# Reading a nanobody interface on a bacterial PIN domain

Our target is a PIN domain-containing protein from bacteria. The site we are looking at combines several helices with neighbouring loops, and it mixes charged and hydrophobic side chains.

Here is the target sequence: MRYLLDTHAILWWRQDDPRLPHRIDALLQSTENEILFSQVSLWEIAIKRSLGKLKLEGSLEEFVDGLRNEQGFVMLPLDVSHFTRLETLPYHHGDPFDRLLIAQAMEIGAIAVTDDAAWKKYRVKTRW

And here is our starting nanobody: EVQLVESGGGLVQAGGSLRLSCVASGITIRNGILAWYRQPPGNERDWVATIWGSATRYADSVKGRFTVSRDNAKNTLYLQMNSLEPEDTATYYCWDRLYEIWGQGTLVTVSS

Here is the predicted structure of the unmutated complex.
């Protein structure tokens, strides 16, 4: 199964945060699953760090290296097709980070790992 | 401390207008992604409008009737609500996406 993490799921996984459900923790550890994290989430993380809202140990590079090399997660880059899908995505909310993540999940057929009910207004499968 | 405080709610007859304000403190709203949400009685919180830079977006239910704007000098977000309908009755909340902070809400009641 192919899964795309929302930004909070990435952070809670990396921090071993108890807000991440045990069933999601198991899902992310399974070798049967391809786990993706988006460059959109990296953009959001960078902004929140610059505002002092989010603290990470070490650099953003080290954080990304940990996800890719220690956890085996795959970084999903932005592609033109994600933006063309975004152009036709209905507005069920105005959150620009989530709207682009939704467009990516739709474009690649991934299941979104998120607890945000707003995603259910789109044609994207979610798991939490 | 970052805080958002809404005001301007009240009772209004259908067809009337109200202007809601959201004053921010502890942050500047100039570069923010700011939104209005509303929660009708007994229902979930629904998105109303977002402003980011000069870009504005609206839920279909309010498009053409509501206008979101901001005054950077007053650090204040506004929602101009025209042609109000009873279905617009809700507690209105302002939201800062980047700080993930809600205001306490202001009640709007539209009577028929």
């Amino acid at each position: 199964m192919r899964y795309l993490l929302d930004t909070h799921a990435i952070l809670w996984w990396r921090q071993d945060d108890p807000r991440l459900p045990h069933r999601i923790d198991a899902l992310l550890q399974s070798t049967e699953n391809e786990i993706l994290f988006s460059q959109v989430s990296l953009w959001e993380i960078a902004i929140k760090r610059s505002l002092g809202k989010l603290k990470l140990e070490g650099s953003l590079e080290e954080f990304v290296d940990g996800l890719r090399n220690e956890q085996g997660f795959v970084m999903l880059p932005l592609d033109v097709s994600h933006f063309t899908r975004l152009e036709t995505l209905p507005y069920h909310h105005g959150d620009p980070f989530d709207r682009l993540l939704i467009a990516q999940a739709m474009e690649i057929g991934a299941i979104a790992v998120t607890d945000d009910a707003a995603w259910k207004k789109y044609r994207v499968k979610t798991r939490w | 401390e970052v805080q958002l405080v809404e005001s301007g709610g009240g009772l209004v007859q259908a067809g009337g207008s109200l202007r809601l304000s959201c004053v921010a403190s502890g942050i500047t709203i100039r570069n923010g992604i700011l939104a209005w949400y509303r929660q009708p009685p007994g229902n979930e919180r629904d998105w109303v409008a977002t402003i980011w830079g000069s870009a504005t977006r609206y839920a279909d239910s309010v498009k053409g009737r509501f206008t979101v704007s901001r005054d950077n000098a007053k650090n204040t977000l506004y929602l101009q609500m025209n042609s109000l309908e009873p279905e617009d009755t809700a507690t209105y909340y302002c939201w800062d996406r980047l700080y993930e902070i809600w205001g306490q809400g202001t009640l709007v009641t539209v009577s028929s």

Residues are numbered sequentially along each chain, with no antibody numbering scheme. Every structure and outcome we discuss is computed, and none has been checked by experiment.

On the target's helices, keep an eye on H8, W43, E44, I47, K48, L51, P96 and F97, and in its loops, on K53 and the stretch from Y91 to D95. Mutations are always in the binder. Each variant is made from, and compared with, the best design so far, which we call the template.

## 1. Position 33

The I33->L variant is predicted to bind the target about as well as the template. The binder's I33, in CDR1, rests against target P96 and F97, and leucine keeps both contacts. This hydrophobic patch seems to accept either shape. With nothing gained, we keep isoleucine.

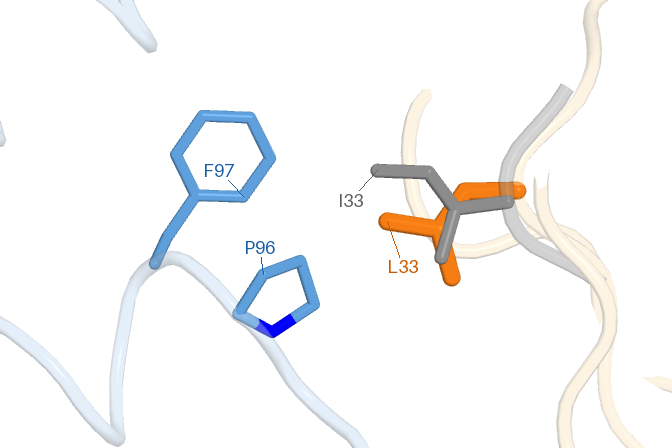
Here is I33->L beside target P96 and F97, with the old side chain gray, the new one orange and the target's residues blue. Throughout, dashed lines are the polar contacts of just the one model drawn; some don't hold up in repeat predictions, and the text doesn't count them.

## 2. Position 97

With R97->T, predicted binding drops sharply. In CDR3, the binder's R97 forms salt bridges with target E44, D95 and D98 and lies against F97, though it also sits near the positive K48. With threonine, the complex has no reliable placement. A short, neutral side chain presumably cannot satisfy that acidic cluster.

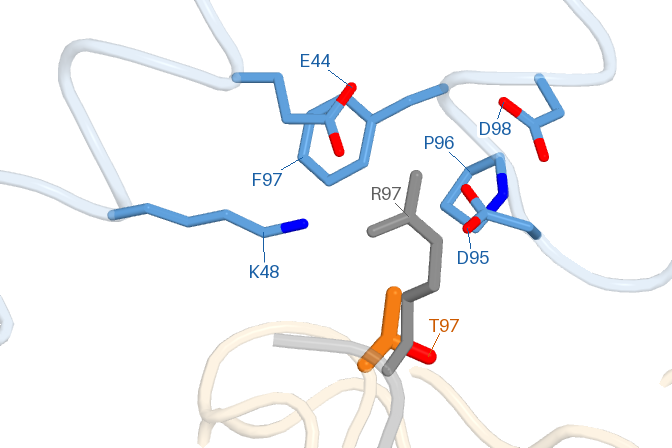
This is R97->T amid target E44, K48, D95, F97 and D98.

## 3. Positions 57 and 100

R57->E + E100->P appears to impair modelled binding severely. In CDR2, the binder's R57 touches and hydrogen-bonds to target Y91. In CDR3, its E100 hydrogen-bonds to target H8 and pairs with K48. The variant yields no dependable structure of the complex. We have reversed one charge, removed another and constrained a loop, so we cannot single out a cause.

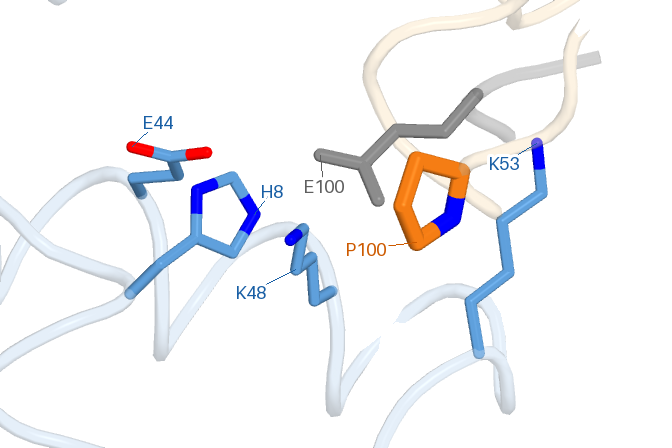
We see E100->P near target H8, E44 and K48.

## 4. Positions 97 and 99

The R97->H + Y99->F variant is expected to bind far worse, and its position on the target is uncertain. Histidine is shorter than arginine and mostly neutral, a poor fit for the target's acidic cluster. Phenylalanine keeps the ring that the binder's Y99, in CDR3, lays against target L51. That makes position 97 the likelier culprit, though the pair does not prove it.

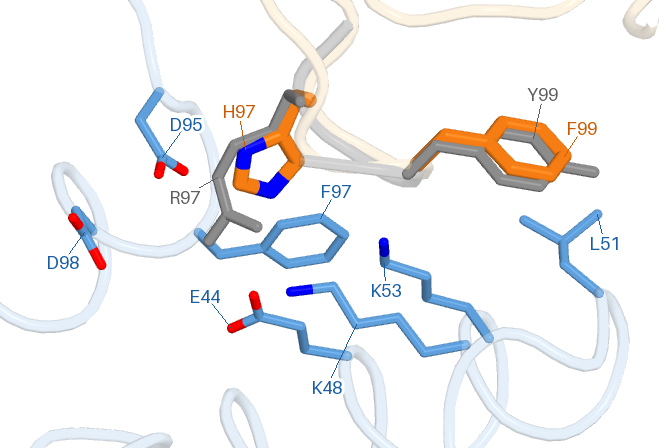
R97->H + Y99->F appears with target E44, L51, K53, D95 and D98.

## 5. Position 99

After Y99->S, modelled binding falls steeply. The binder's tyrosine leans on target L51, while its backbone hydrogen-bonds to K53. With serine, no convincing arrangement emerges. Serine could in principle keep a backbone bond, so the trouble may be that it gives up the ring's contact and offers little in exchange.

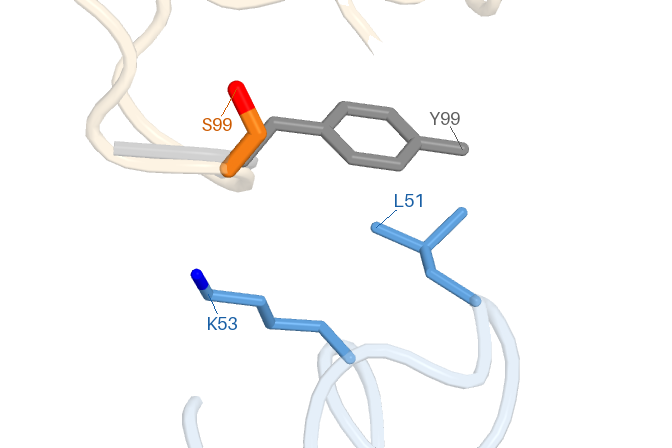
The Y99->S variant is laid onto the template's pose, beside target L51 and K53.

## 6. Position 99

Y99->D appears to improve predicted binding. Aspartate gives up the contact with target L51 and the backbone hydrogen bond, but it settles against K53 and forms a salt bridge with it. Next door, the binder's L98 gains contacts with target K48 and K53, while its R97 loses touch with F97.

Compare this with serine. Both drop the ring, but only aspartate brings a charge that complements the lysine, which plausibly explains the difference. This variant becomes our template.

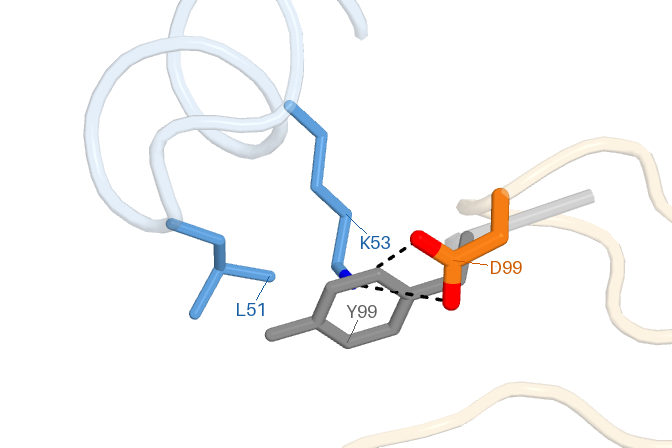
Here is Y99->D next to target L51 and K53.

## 7. Position 98

The L98->E variant is predicted to bind much more weakly. The binder's L98, in CDR3, nestles among target I47, K48, K53 and F97, and with glutamate the complex has no trustworthy pose. Two nearby lysines might seem to invite an acid. But lysine has a long hydrocarbon stem, and together with isoleucine and phenylalanine, those stems likely make a greasy surface where burying a charge is costly.

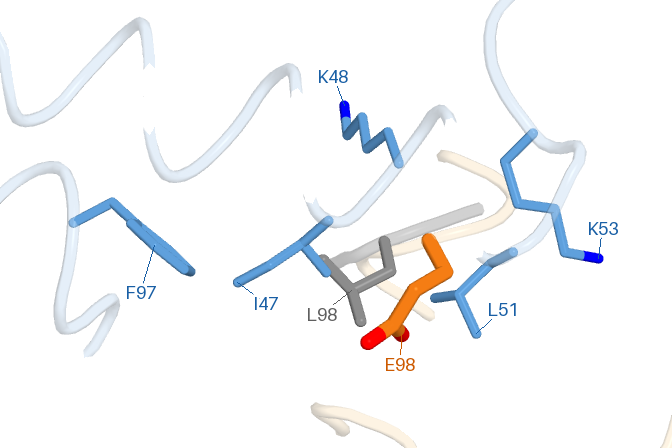
This is L98->E among target I47, K48, K53 and F97.

## 8. Positions 98 and 99

With L98->F + D99->E, predicted binding goes down. The binder's new phenylalanine keeps target I47 and F97 and picks up L51, but it loses K48 and K53. The glutamate still forms a salt bridge with K53. Both side chains keep their chemical character and grow, so the fit may be at issue, though this pair alone cannot apportion the loss.

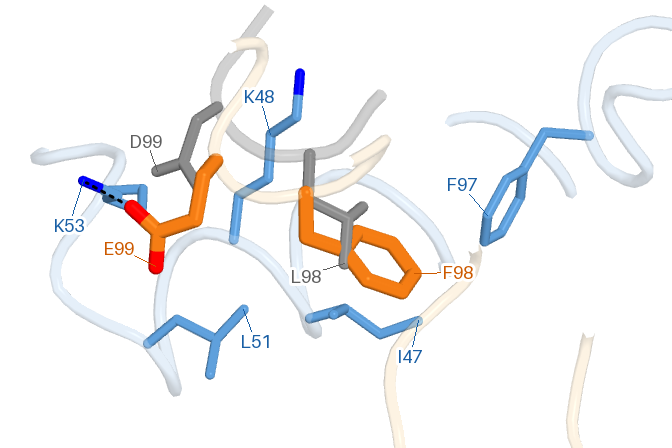
We see L98->F + D99->E with target I47, K48, L51, K53 and F97.

## 9. Position 33

I33->R appears to damage computed binding badly, leaving no well-defined complex. Where the binder's isoleucine covers target P96 and F97, we now have a long, charged side chain. Since leucine is tolerated here, a reasonable inference is that this patch needs a nonpolar partner.

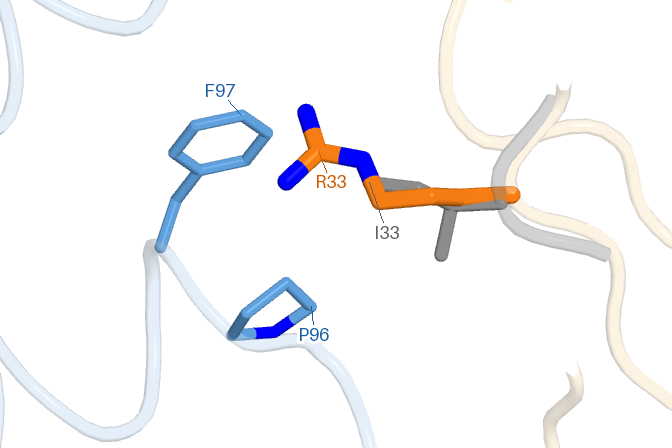
The I33->R variant is overlaid on the template's pose, by target P96 and F97.

## 10. Positions 27 and 99

The I27->L + D99->N variant is expected to bind far worse, and it cannot be placed with confidence. The binder's I27, in CDR1, only grazes target K53, whereas its D99 forms a salt bridge with that lysine. Asparagine has nearly the shape of aspartate without the charge. Losing the bridge is the natural suspect, but we cannot exclude an effect from position 27.

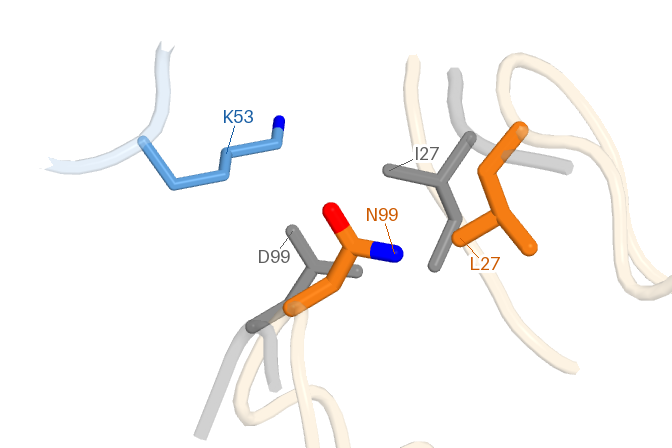
I27->L + D99->N is shown around target K53.

## 11. Position 99

After D99->E, modelled binding declines sharply. The binder's glutamate still touches target K53, but the salt bridge is gone, and its neighbour L98 loses contact with K53 too. The charge is unchanged, so the extra carbon apparently upsets the geometry.

Notice that glutamate keeps the bridge, and costs less, alongside F98 in variant 8. Its effect seems to depend on its neighbour, although neither version matches the template.

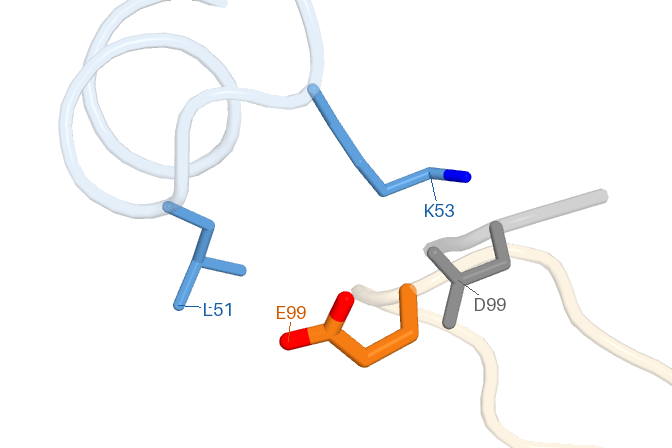
Here is D99->E beside target L51 and K53.

## 12. Position 57

R57->W appears to strengthen modelled binding. The binder's arginine contacts only target Y91. Tryptophan gives up the hydrogen bond to that residue, but spreads across Y91, G94 and P96 and hydrogen-bonds to the backbone of G94. The binder's T50 also trades its packing against G94 for a backbone hydrogen bond, while its framework W47 loses contact with target H92.

Glycine leaves the backbone accessible, which likely suits a broad, flat ring carrying its own hydrogen-bond donor. We carry W57 forward.

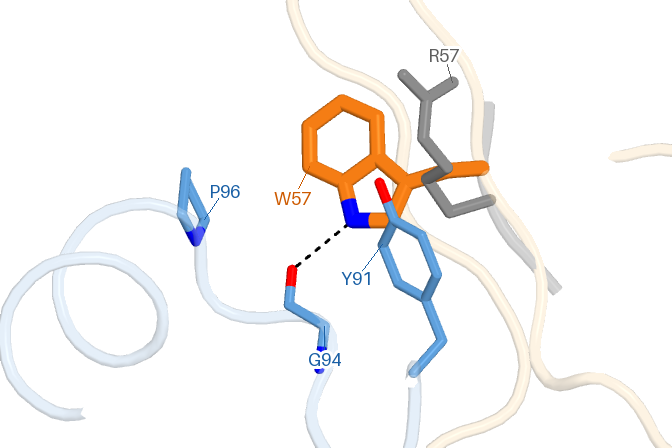
This is R57->W against target Y91, G94 and P96.

## 13. Positions 59 and 97

The A59->L + R97->K variant is predicted to bind better. The binder's position 59, in CDR2, only brushes target Y91, as either alanine or leucine. At its position 97, lysine keeps the salt bridges that the template's arginine makes with target E44 and D95, and it restores contact with F97.

Lysine's slimmer tip may fit more easily while supplying the same charge. Still, the mutations arrive together, so neither gets sole credit. Both enter the template.

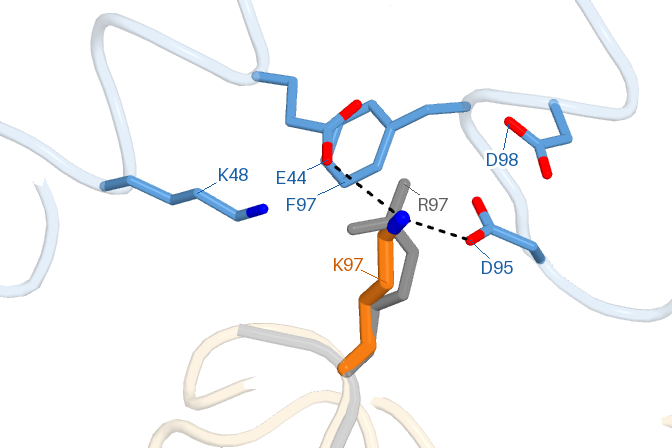
We see R97->K among target E44, K48, D95, F97 and D98.

## 14. Position 99

With D99->P, predicted binding falls a long way. Proline touches target K53 but cannot form a salt bridge. The binder's L98 loses K53 as well, and its framework D46 loses a salt bridge with target K121. New contacts, from binder L98 to target F97 and from binder E100 to target K48, evidently do not compensate. Besides removing the charge, proline may reshape the loop.

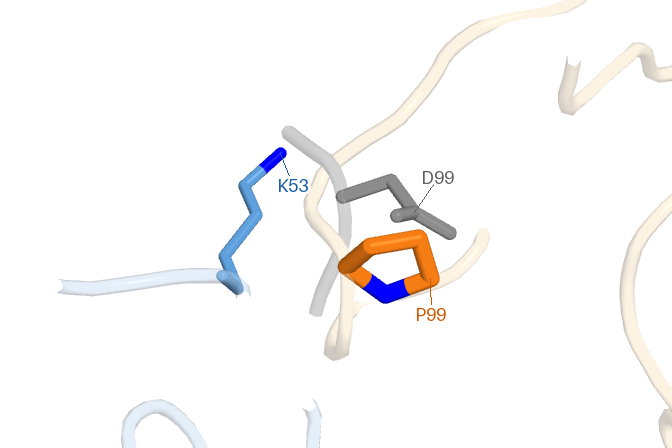
D99->P is shown next to target K53.

## 15. Positions 57 and 97

W57->H + K97->N appears to weaken computed binding greatly. The binder's histidine touches and hydrogen-bonds to target Y91, but it no longer reaches G94 or P96. Its asparagine makes a hydrogen bond to target D95 in place of the salt bridges with E44 and D95, and it loses F97. Both sites are diminished, and either could account for much of the drop.

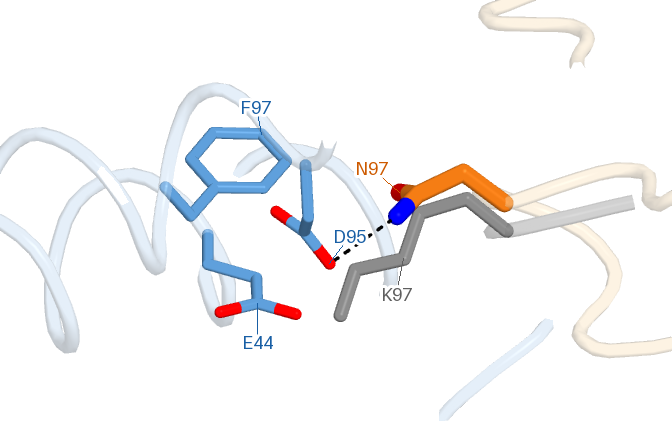
Here is K97->N with target E44, D95 and F97.

## 16. Positions 33 and 98

The I33->F + L98->Y variant is expected to bind far worse. The binder's F33 keeps target P96 but exchanges F97 for the charged D95, while its W52 picks up F97. Its Y98 keeps target I47 and K48 and trades K53 for L51. Plenty of contact remains, so the contacts do not readily explain so large a loss. The two rings may simply be too bulky.

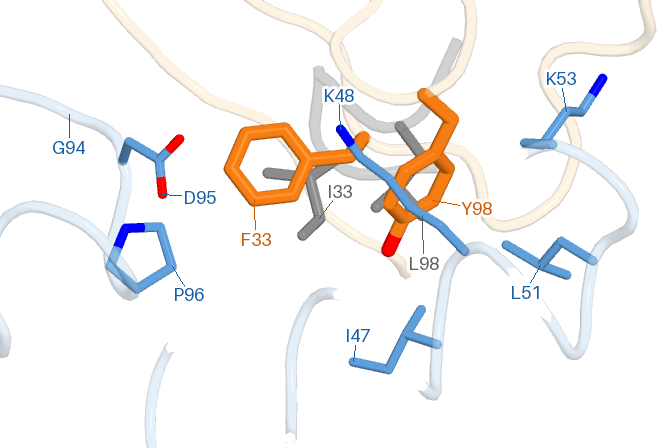
This is I33->F + L98->Y near target I47, K48, L51, D95 and P96.

## 17. Positions 54 and 97

After S54->G + K97->I, modelled binding drops heavily. The binder's position 54, in CDR2, has no persistent contact with the target before or after. Its I97 merely rests against target D95, with both salt bridges and the F97 contact gone. A hydrocarbon beside an acidic cluster is the likely problem, although glycine could also loosen CDR2.

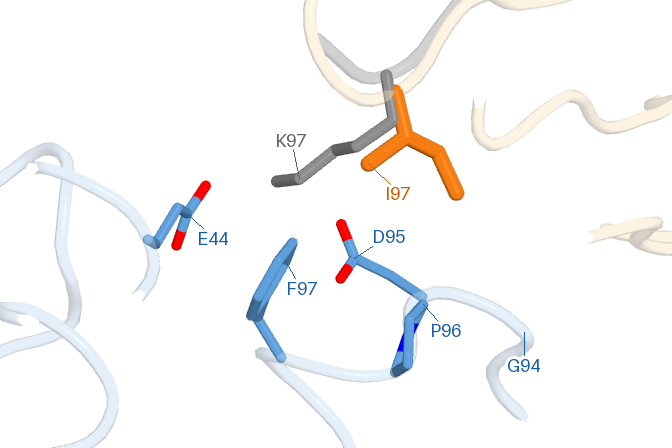
We see K97->I by target E44, D95 and F97.

## What this target wants from a binder

The best design overall is variant 13, which carries R57->W + A59->L + R97->K + Y99->D. It is predicted to bind far better than the starting nanobody, with a confidently modelled interface.

Here is its sequence: EVQLVESGGGLVQAGGSLRLSCVASGITIRNGILAWYRQPPGNERDWVATIWGSATWYLDSVKGRFTVSRDNAKNTLYLQMNSLEPEDTATYYCWDKLDEIWGQGTLVTVSS

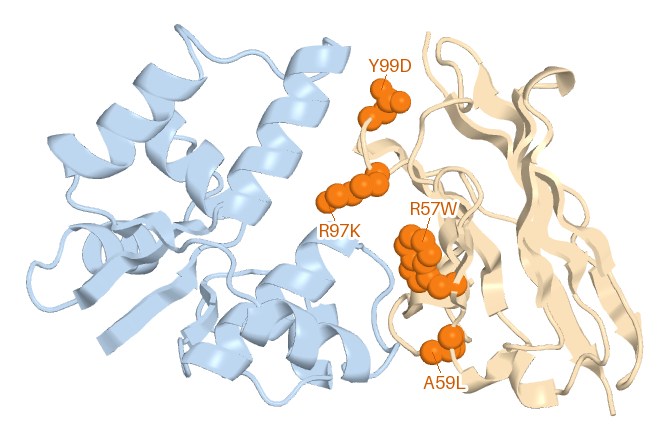
The whole final complex shows the target in pale blue and the binder in pale orange, with side chains that differ from the start as orange spheres.

The predictions favor a CDR3 whose charges complement the target's. Binder position 97 needs a long, positive side chain for target E44 and D95, and every variant without one fares far worse. Position 99 does best with aspartate, whose charge and length suit target K53. Between them, position 98 favors leucine, lying against target I47, K48 and K53. The binder's E100 meets target H8 and K48, though it is never changed on its own.

Elsewhere, the predictions favor isoleucine or leucine at binder position 33, over target P96 and F97, and tryptophan at 57, across target Y91, G94 and P96. The binder's W47, T50 and W52 add contacts around the same region, and its D46 pairs with target K121, but these four go untested.

Finally, the predictions argue against a charge at the hydrophobic positions 33 and 98, a neutral residue at 97, and serine, proline or even glutamate at 99. Larger rings at 33 and 98 also look unpromising, though we see them only in combinations.